Mutating a minibinder against a DUF1642 domain-containing protein

Target, a DUF1642 domain-containing protein: MNKKEIIDELEYNQHPLASSQEEIEWNNALDLAIDIIKEELDEPEKPIVPQYVADYIDSEQYSCSTLSEALDNMDDEKRILDWFYVNPETFAKAWIYGYEVEKEKLYTVELPNHNSDGSIHIILIKTEEGICIDCYSSISYRNLSIAQLTEAEIKKDFDWAWQFAEEVEK

Starting binder, 72 residues: SAAEEAAAEKPMFQKVLTVLQVKRALINIYIRRVDEQPDSPDAREFRRALMDQKRRANNLIAMVQGAIAENS

Backbone model:
């Protein structure tokens, strides 16, 4: 069969008046297949996926798993299966075109300091024992990896300090 | 040439096959979850729709696999 005959069959199998979520999702999958055949994905953007999804795809492809094997192996990986259930087309694109890994936003937290000198920065840092408060004498603390925290890390024990969080630029 | 066109189309059809196989895997997950639900007229109707989608997916997969084999 040629490209046109395959496109015609894909279009024939779409729901012409899709109204339910599963009908809409079916048509979306067939639209992606049609777009691939038409080469309308001129430079397909790599999807952004969580690190654990990236690790799964890399592991399966390094092991030379077929797609069918990778899809079957998900049954033993609840977190991957749950993500796939919500993001099946994103998984398909990541498998075909590769991916970019989602980078968590990082923040620095500087607490108010009543010292009129202003030379002491009271900040949150990450230690082996958890998040704690420490003092630094240089604004360059913002470049230290131990001072760069995720929203989840801050909110775990220092939710009250979230109001002072500033996003780290690149 | 026809041979050069056939060789170029195989990677494209493999991408299409990936999309279809992913959708079939998702449909299979939906069917398993419906089968875990109490039996009801709504559940039976939803399951019937899913089985129709699965049949269509199987036919489309076979069609694309045939196209890949022709171009091998």
């Amino acid at each position: 069969m040629n490209k046109k005959e395959i496109i015609d069959e894909l279009e024939y199998n779409q729901h012409p008046l899709a109204s339910s979520q599963e009908e809409i999702e079916w048509n979306n999958a067939l639209d992606l297949a049609i777009d691939i055949i038409k080469e309308e994905l001129d430079e397909p953007e790599k999807p952004i996926v969580p690190q654990y999804v990236a690790d799964y795809i890399d592991s399966e492809q390094y092991s030379c798993s077929t797609l069918s094997e990778a899809l079957d192996n998900m049954d033993d990986e609840k977190r991957i299966l749950d993500w796939f259930y919500v993001n099946p087309e994103t998984f398909a694109k990541a498998w075909i075109y590769g991916y970019e890994v989602e980078k968590e936003k990082l923040y620095t937290v500087e607490l108010p300091n009543h010292n009129s000198d202003g030379s002491i920065h009271i900040i949150l840092i990450k230690t082996e024992e958890g998040i704690c408060i420490d003092c630094y004498s240089s604004i360059s603390y913002r470049n230290l990896s131990i001072a760069q925290l995720t929203e989840a890390e801050i909110k775990k024990d220092f939710d009250w300090a979230w109001q002072f969080a500033e996003e780290v630029e690149k | 040439s026809a041979a050069e066109e056939a060789a170029a189309e195989k990677p494209m059809f493999q991408k299409v096959l990936t999309v279809l196989q992913v959708k079939r895997a998702l449909i299979n997950i939906y069917i398993r979850r419906v089968d875990e639900q109490p039996d009801s007229p709504d559940a039976r109707e939803f399951r019937r729709a899913l089985m129709d989608q699965k049949r269509r997916a199987n036919n489309l997969i076979a069609m694309v696999q045939g196209a890949i084999a022709e171009n091998s």

The site was mostly helical. Binder helix 1 ran along a hydrophobic surface including target I36, L67, L71, F84 and Y85, with acidic residues at its edges. Helix 2 lay against target I6, L10, N13, E22 and W26. All structures and binding outcomes here were computed, and none was tested by experiment. Each trial was compared with the reference, the best design so far, which was initially the starting binder.

Trial 1, Q53L with R56M, gave a poorer predicted binder. On helix 2, Q53 had hydrogen-bonded to the backbone of target E22, and R56 to target N13. Leucine and methionine still lay against target W26, but neither side chain can donate a hydrogen bond, which may explain the decline.

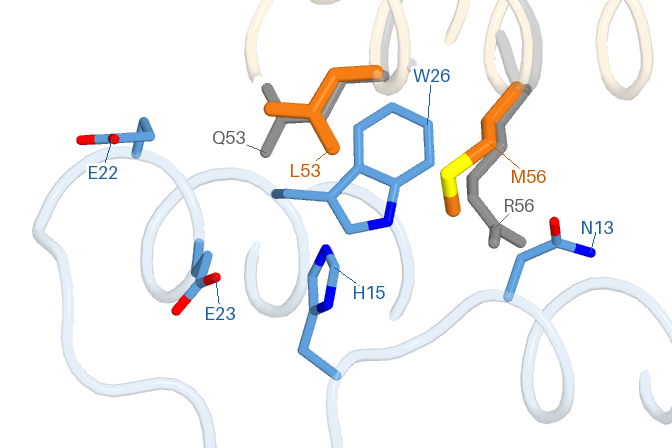
Q53L and R56M near target N13, E22 and W26, with old side chains gray, new ones orange and target residues blue. In every panel, a dashed line is a polar contact in that particular model; some don't hold up in repeat predictions, and the text doesn't count them.

Trial 2 combined F46Y and L60V, and the result was a poorer predicted binder. Y46 added a hydrogen bond to target E22. However, L60 had spanned target E9, L10, N13, W26 and L30, and the shorter valine reached only L10 and N13. The lost packing plausibly outweighed the new bond.

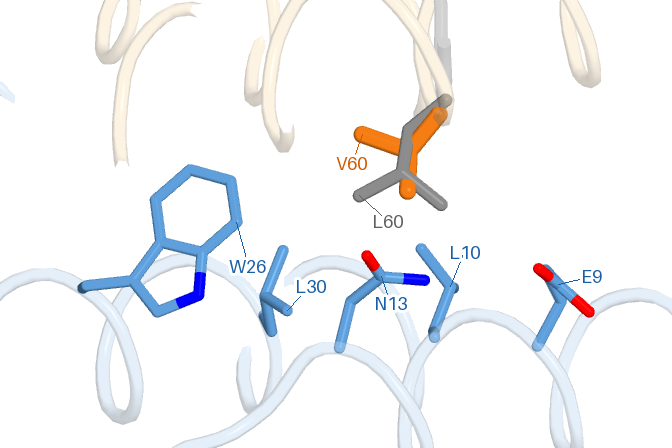
L60V with target E9, L10, N13, W26 and L30.

In trial 3, Q21F and A57D made a poorer predicted binder. Both positions kept their partners, target L67 and W26 respectively, but binder V22 lost L67, I27 lost W26, and R56 lost its hydrogen bond. The larger side chains may have disturbed their neighbors, and aspartate is costly to shield from water beside an aromatic ring.

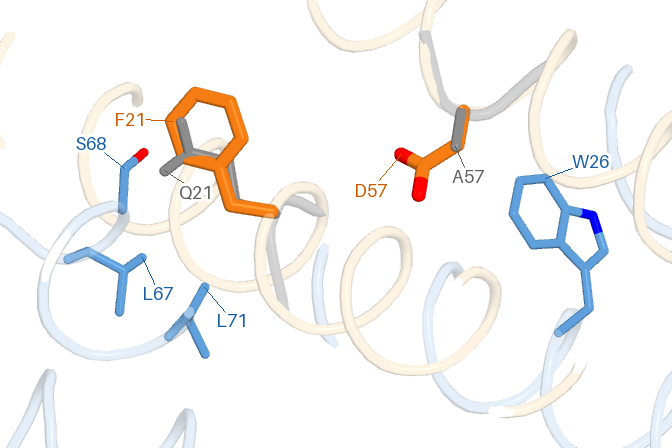
Q21F and A57D with target W26, L67, S68 and L71.

A49E and Q53V, in trial 4, also produced a poorer predicted binder. Position 49 had no lasting contact before or after. V53 touched target E22 and W26 but could not hydrogen-bond to the E22 backbone. Binder F46 also lost E22, and R56 its bond to target N13, suggesting a looser helix 2.

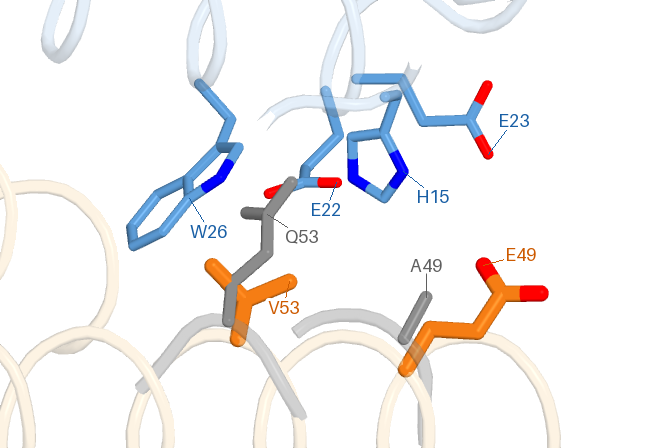
Q53V and A49E with target H15, E22, E23 and W26.

Trial 5 paired F46L with Q53F and yielded a poorer predicted binder. L46 still met target E22, while F53 lay against E22 and W26 and extended to E23. Again the backbone hydrogen bond from position 53 disappeared, and the extra nonpolar contact apparently did not replace it.

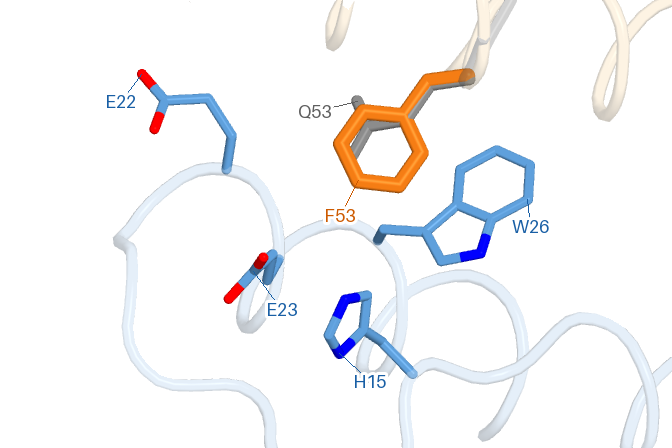
Q53F with target H15, E22, E23 and W26.

With I27T and A57V, the design in trial 6 was a poorer predicted binder. Both original residues had touched target W26, from opposite binder helices. V57 kept that contact, but the smaller, polar T27 lost it, and binder V22 lost target L71. Less cover for the tryptophan was one possible cause.

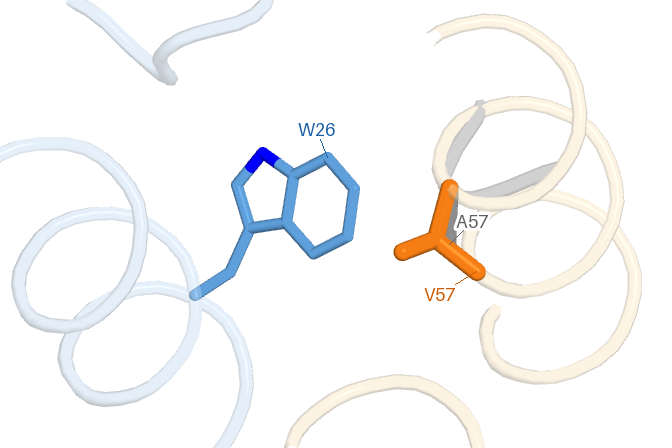
A57V beside target W26.

Trial 7, T18I with L60V, gave a much poorer predicted binder. On helix 1, I18 added target A92 and W95 to the threonine's partners, L67 and I96. V60 again lost target E9, W26 and L30. The drop exceeded that of trial 2, so isoleucine may have been a liability despite its added contacts, though the differing partner mutations left this uncertain.

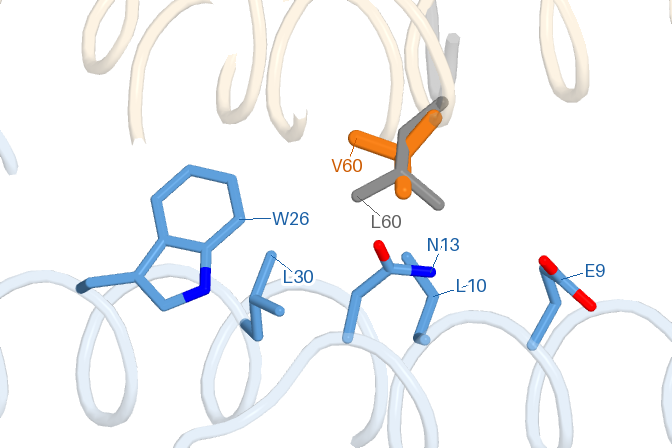
L60V among target E9, L10, N13, W26 and L30.

Trial 8 introduced K15S and V22F, making a poorer predicted binder. S15 kept target I36 and I96 but lacked the lysine's reach to Y97. V22 had nestled among target L67, L71, F84, P88 and A92, and phenylalanine exchanged P88 for F91 and W95. The ring may have fitted less well, or the shortened residue 15 may have been responsible.

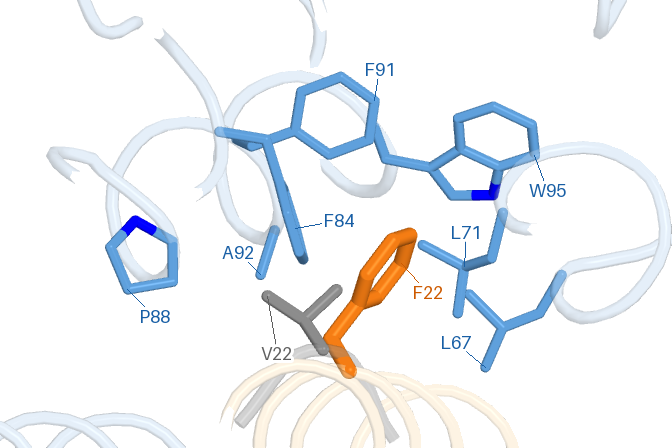
V22F with target L67, L71, F84, P88, F91, A92 and W95.

A7E and D42E, in trial 9, left an essentially unchanged predicted binder, and the reference stayed. Neither position, one on each binder helix, made a persistent target contact before or after, which probably explains the tolerance.

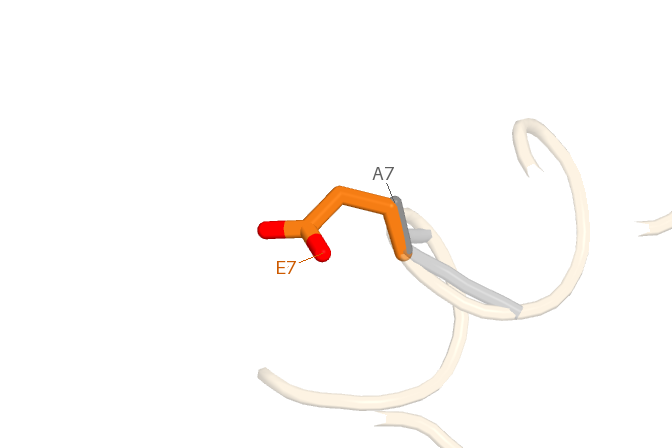
A7E, with no target residue near enough to be drawn.

In trial 10, A25L and F46Y produced a much poorer predicted binder. L25 touched target L71 and F84, as alanine had, and Y46 stayed against target E22, this time without a hydrogen bond. The contacts did not explain the drop, although leucine might crowd a space that a methyl group already bridged.

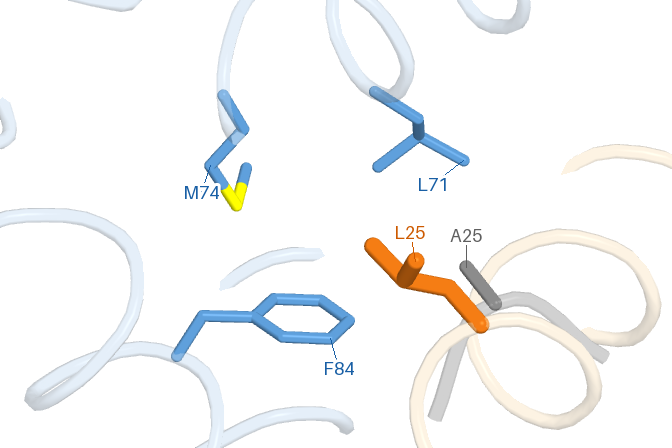
A25L with target L71, M74 and F84.

Trial 11 brought together T18L and M63F and gave a much poorer predicted binder. L18 retained target L67 and I96, and F63 retained target M1, I6 and E9. Elsewhere, binder M12 and V16 gained contacts, while Q21 lost L67 and R56 lost its bond to the side chain of target N13, bonding to the backbone instead. These shifts suggested that the bulkier residues altered how the helices sat.

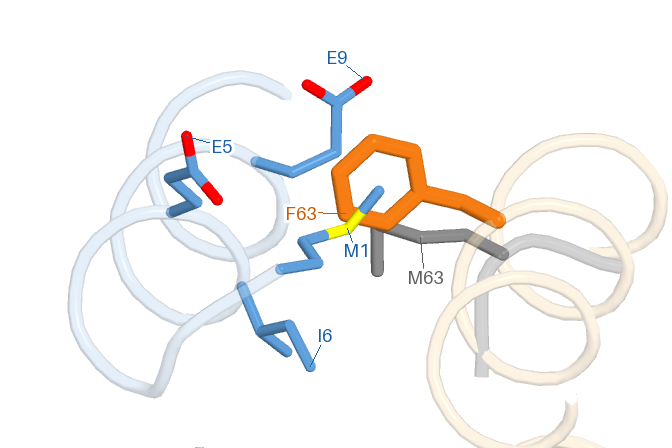
M63F with target M1, E5, I6 and E9.

A25V with E70F, in trial 12, was a comparable predicted binder and was not carried forward. V25 kept target L71 and F84, so this position seemed to accept modest growth. F70 gave up the glutamate's hydrogen bond to the backbone of target M1. That peripheral bond appeared dispensable, unless the two mutations offset each other.

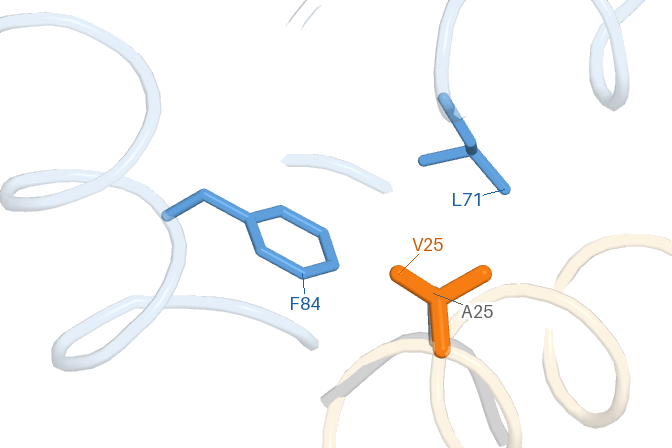
A25V with target L71 and F84.

Trial 13, Q21A with A67V, resulted in a poorer predicted binder. Q21 had rested on target L67, whereas alanine only grazed L67 and L71. Near the end of helix 2, V67 firmed up a faint contact with target I6, but binder E70 lost its bond to target M1. Given trial 12, the thinner packing at position 21 seemed the likelier cost.

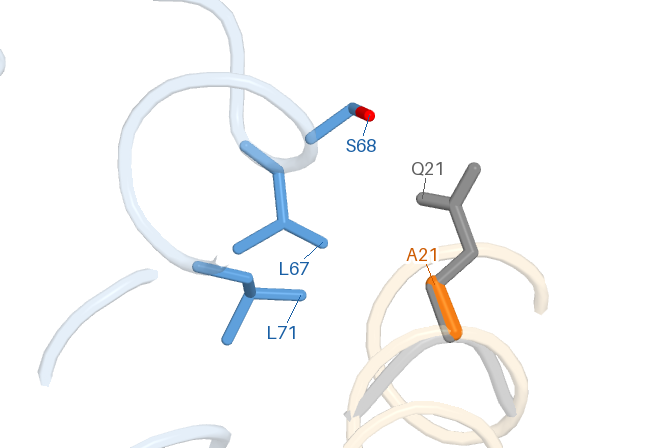
Q21A with target L67, S68 and L71.

In trial 14, R33V and L60M made a poorer predicted binder. Valine lost both the arginine's salt bridge to target D82 and its contact with target Y85. M60 kept the leucine's partners except target E9, and binder Q53 lost its backbone hydrogen bond. Removing a complementary charge was a plausible cause, though it was not tested alone.

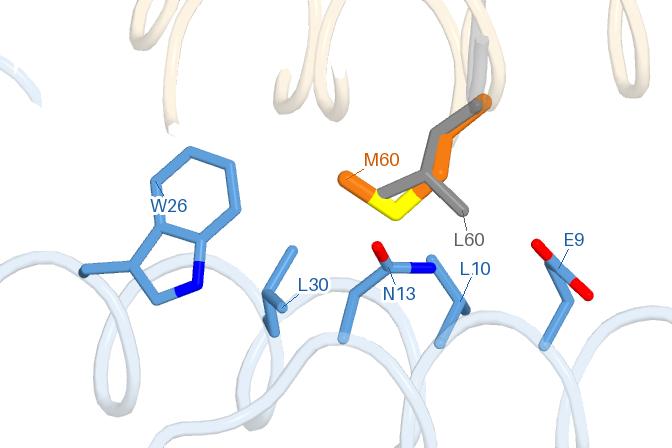
L60M with target E9, L10, N13, W26 and L30.

Trial 15, E9L with Y30R, gave a better predicted binder, which became the reference. Binder L9 lay against target K3, as the glutamate had without forming a salt bridge. R30 turned the tyrosine's hydrogen bond to target E25 into a salt bridge and kept the contact with target Y85, while binder T18 gained target A92. A positive charge likely suited this acidic edge, although either mutation could have contributed.

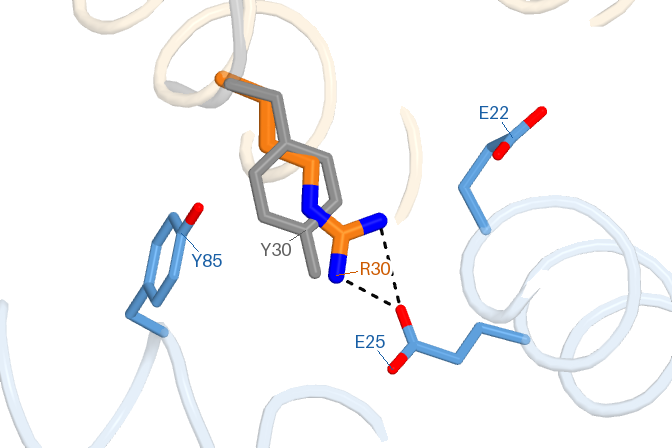
Y30R with target E22, E25 and Y85.

Trial 16 added F13Y and L26S to that reference, yielding a better predicted binder that was carried forward. Y13 touched target I6, as phenylalanine had. L26 had lain against target Y85 and P88, whereas S26 met F84 and P88. Binder R30 gained a hydrogen bond to the Y85 backbone, and T18 lost target A92. The small serine may have made room for the arginine one helical turn away, but its effect was not separated from that of F13Y.

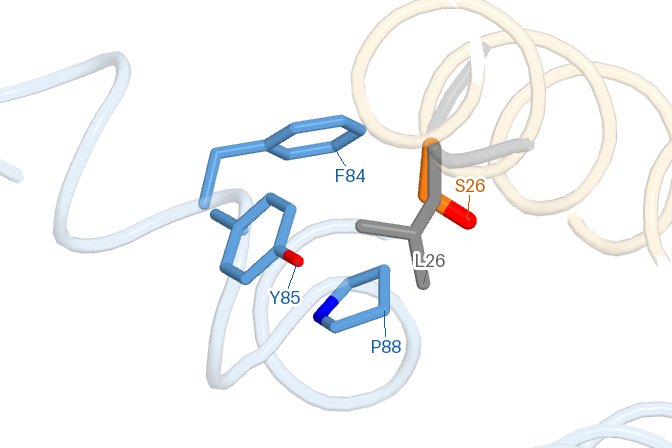
L26S with target F84, Y85 and P88.

The best design carried E9L, F13Y, L26S and Y30R. It was a much better predicted binder than the start, with a confidently modelled interface.

Final binder: SAAEEAAALKPMYQKVLTVLQVKRASINIRIRRVDEQPDSPDAREFRRALMDQKRRANNLIAMVQGAIAENS

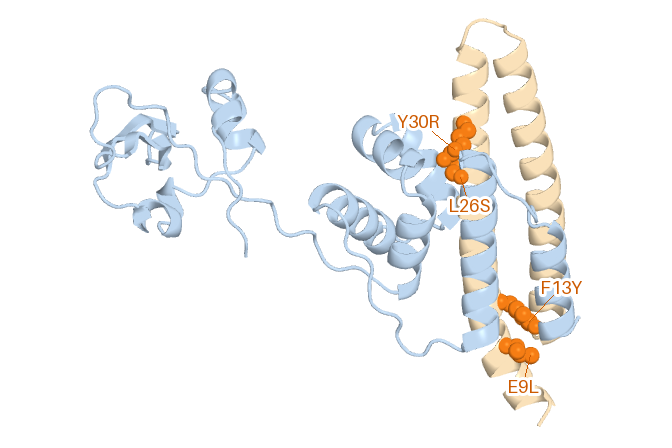
The final complex, with the target pale blue, the binder pale orange and side chains that differ from the start as orange spheres.

Because mutations came in pairs, preferences at single positions remain inferences. On helix 1, the predictions favor compact side chains at binder T18, V22 and A25, facing the hydrophobic surface around target L67, L71 and F84, with K15 and Q21 long enough to reach target Y97 and L67. They favor arginine at the acidic edges, where binder R30, R32 and R33 paired with target E25, D75 and D82, and a small residue at binder position 26 beside R30. Around target W26, they favor nonpolar packing from binder I27, A57 and L60, together with the hydrogen-bond donors Q53 and R56.

The predictions argue against replacing those donors with hydrocarbon, shortening L60, removing the charge of R33, or placing leucine or isoleucine at position 18 or leucine at 25. On this target, matched charges and a close fit appeared to count for more than added hydrophobic bulk.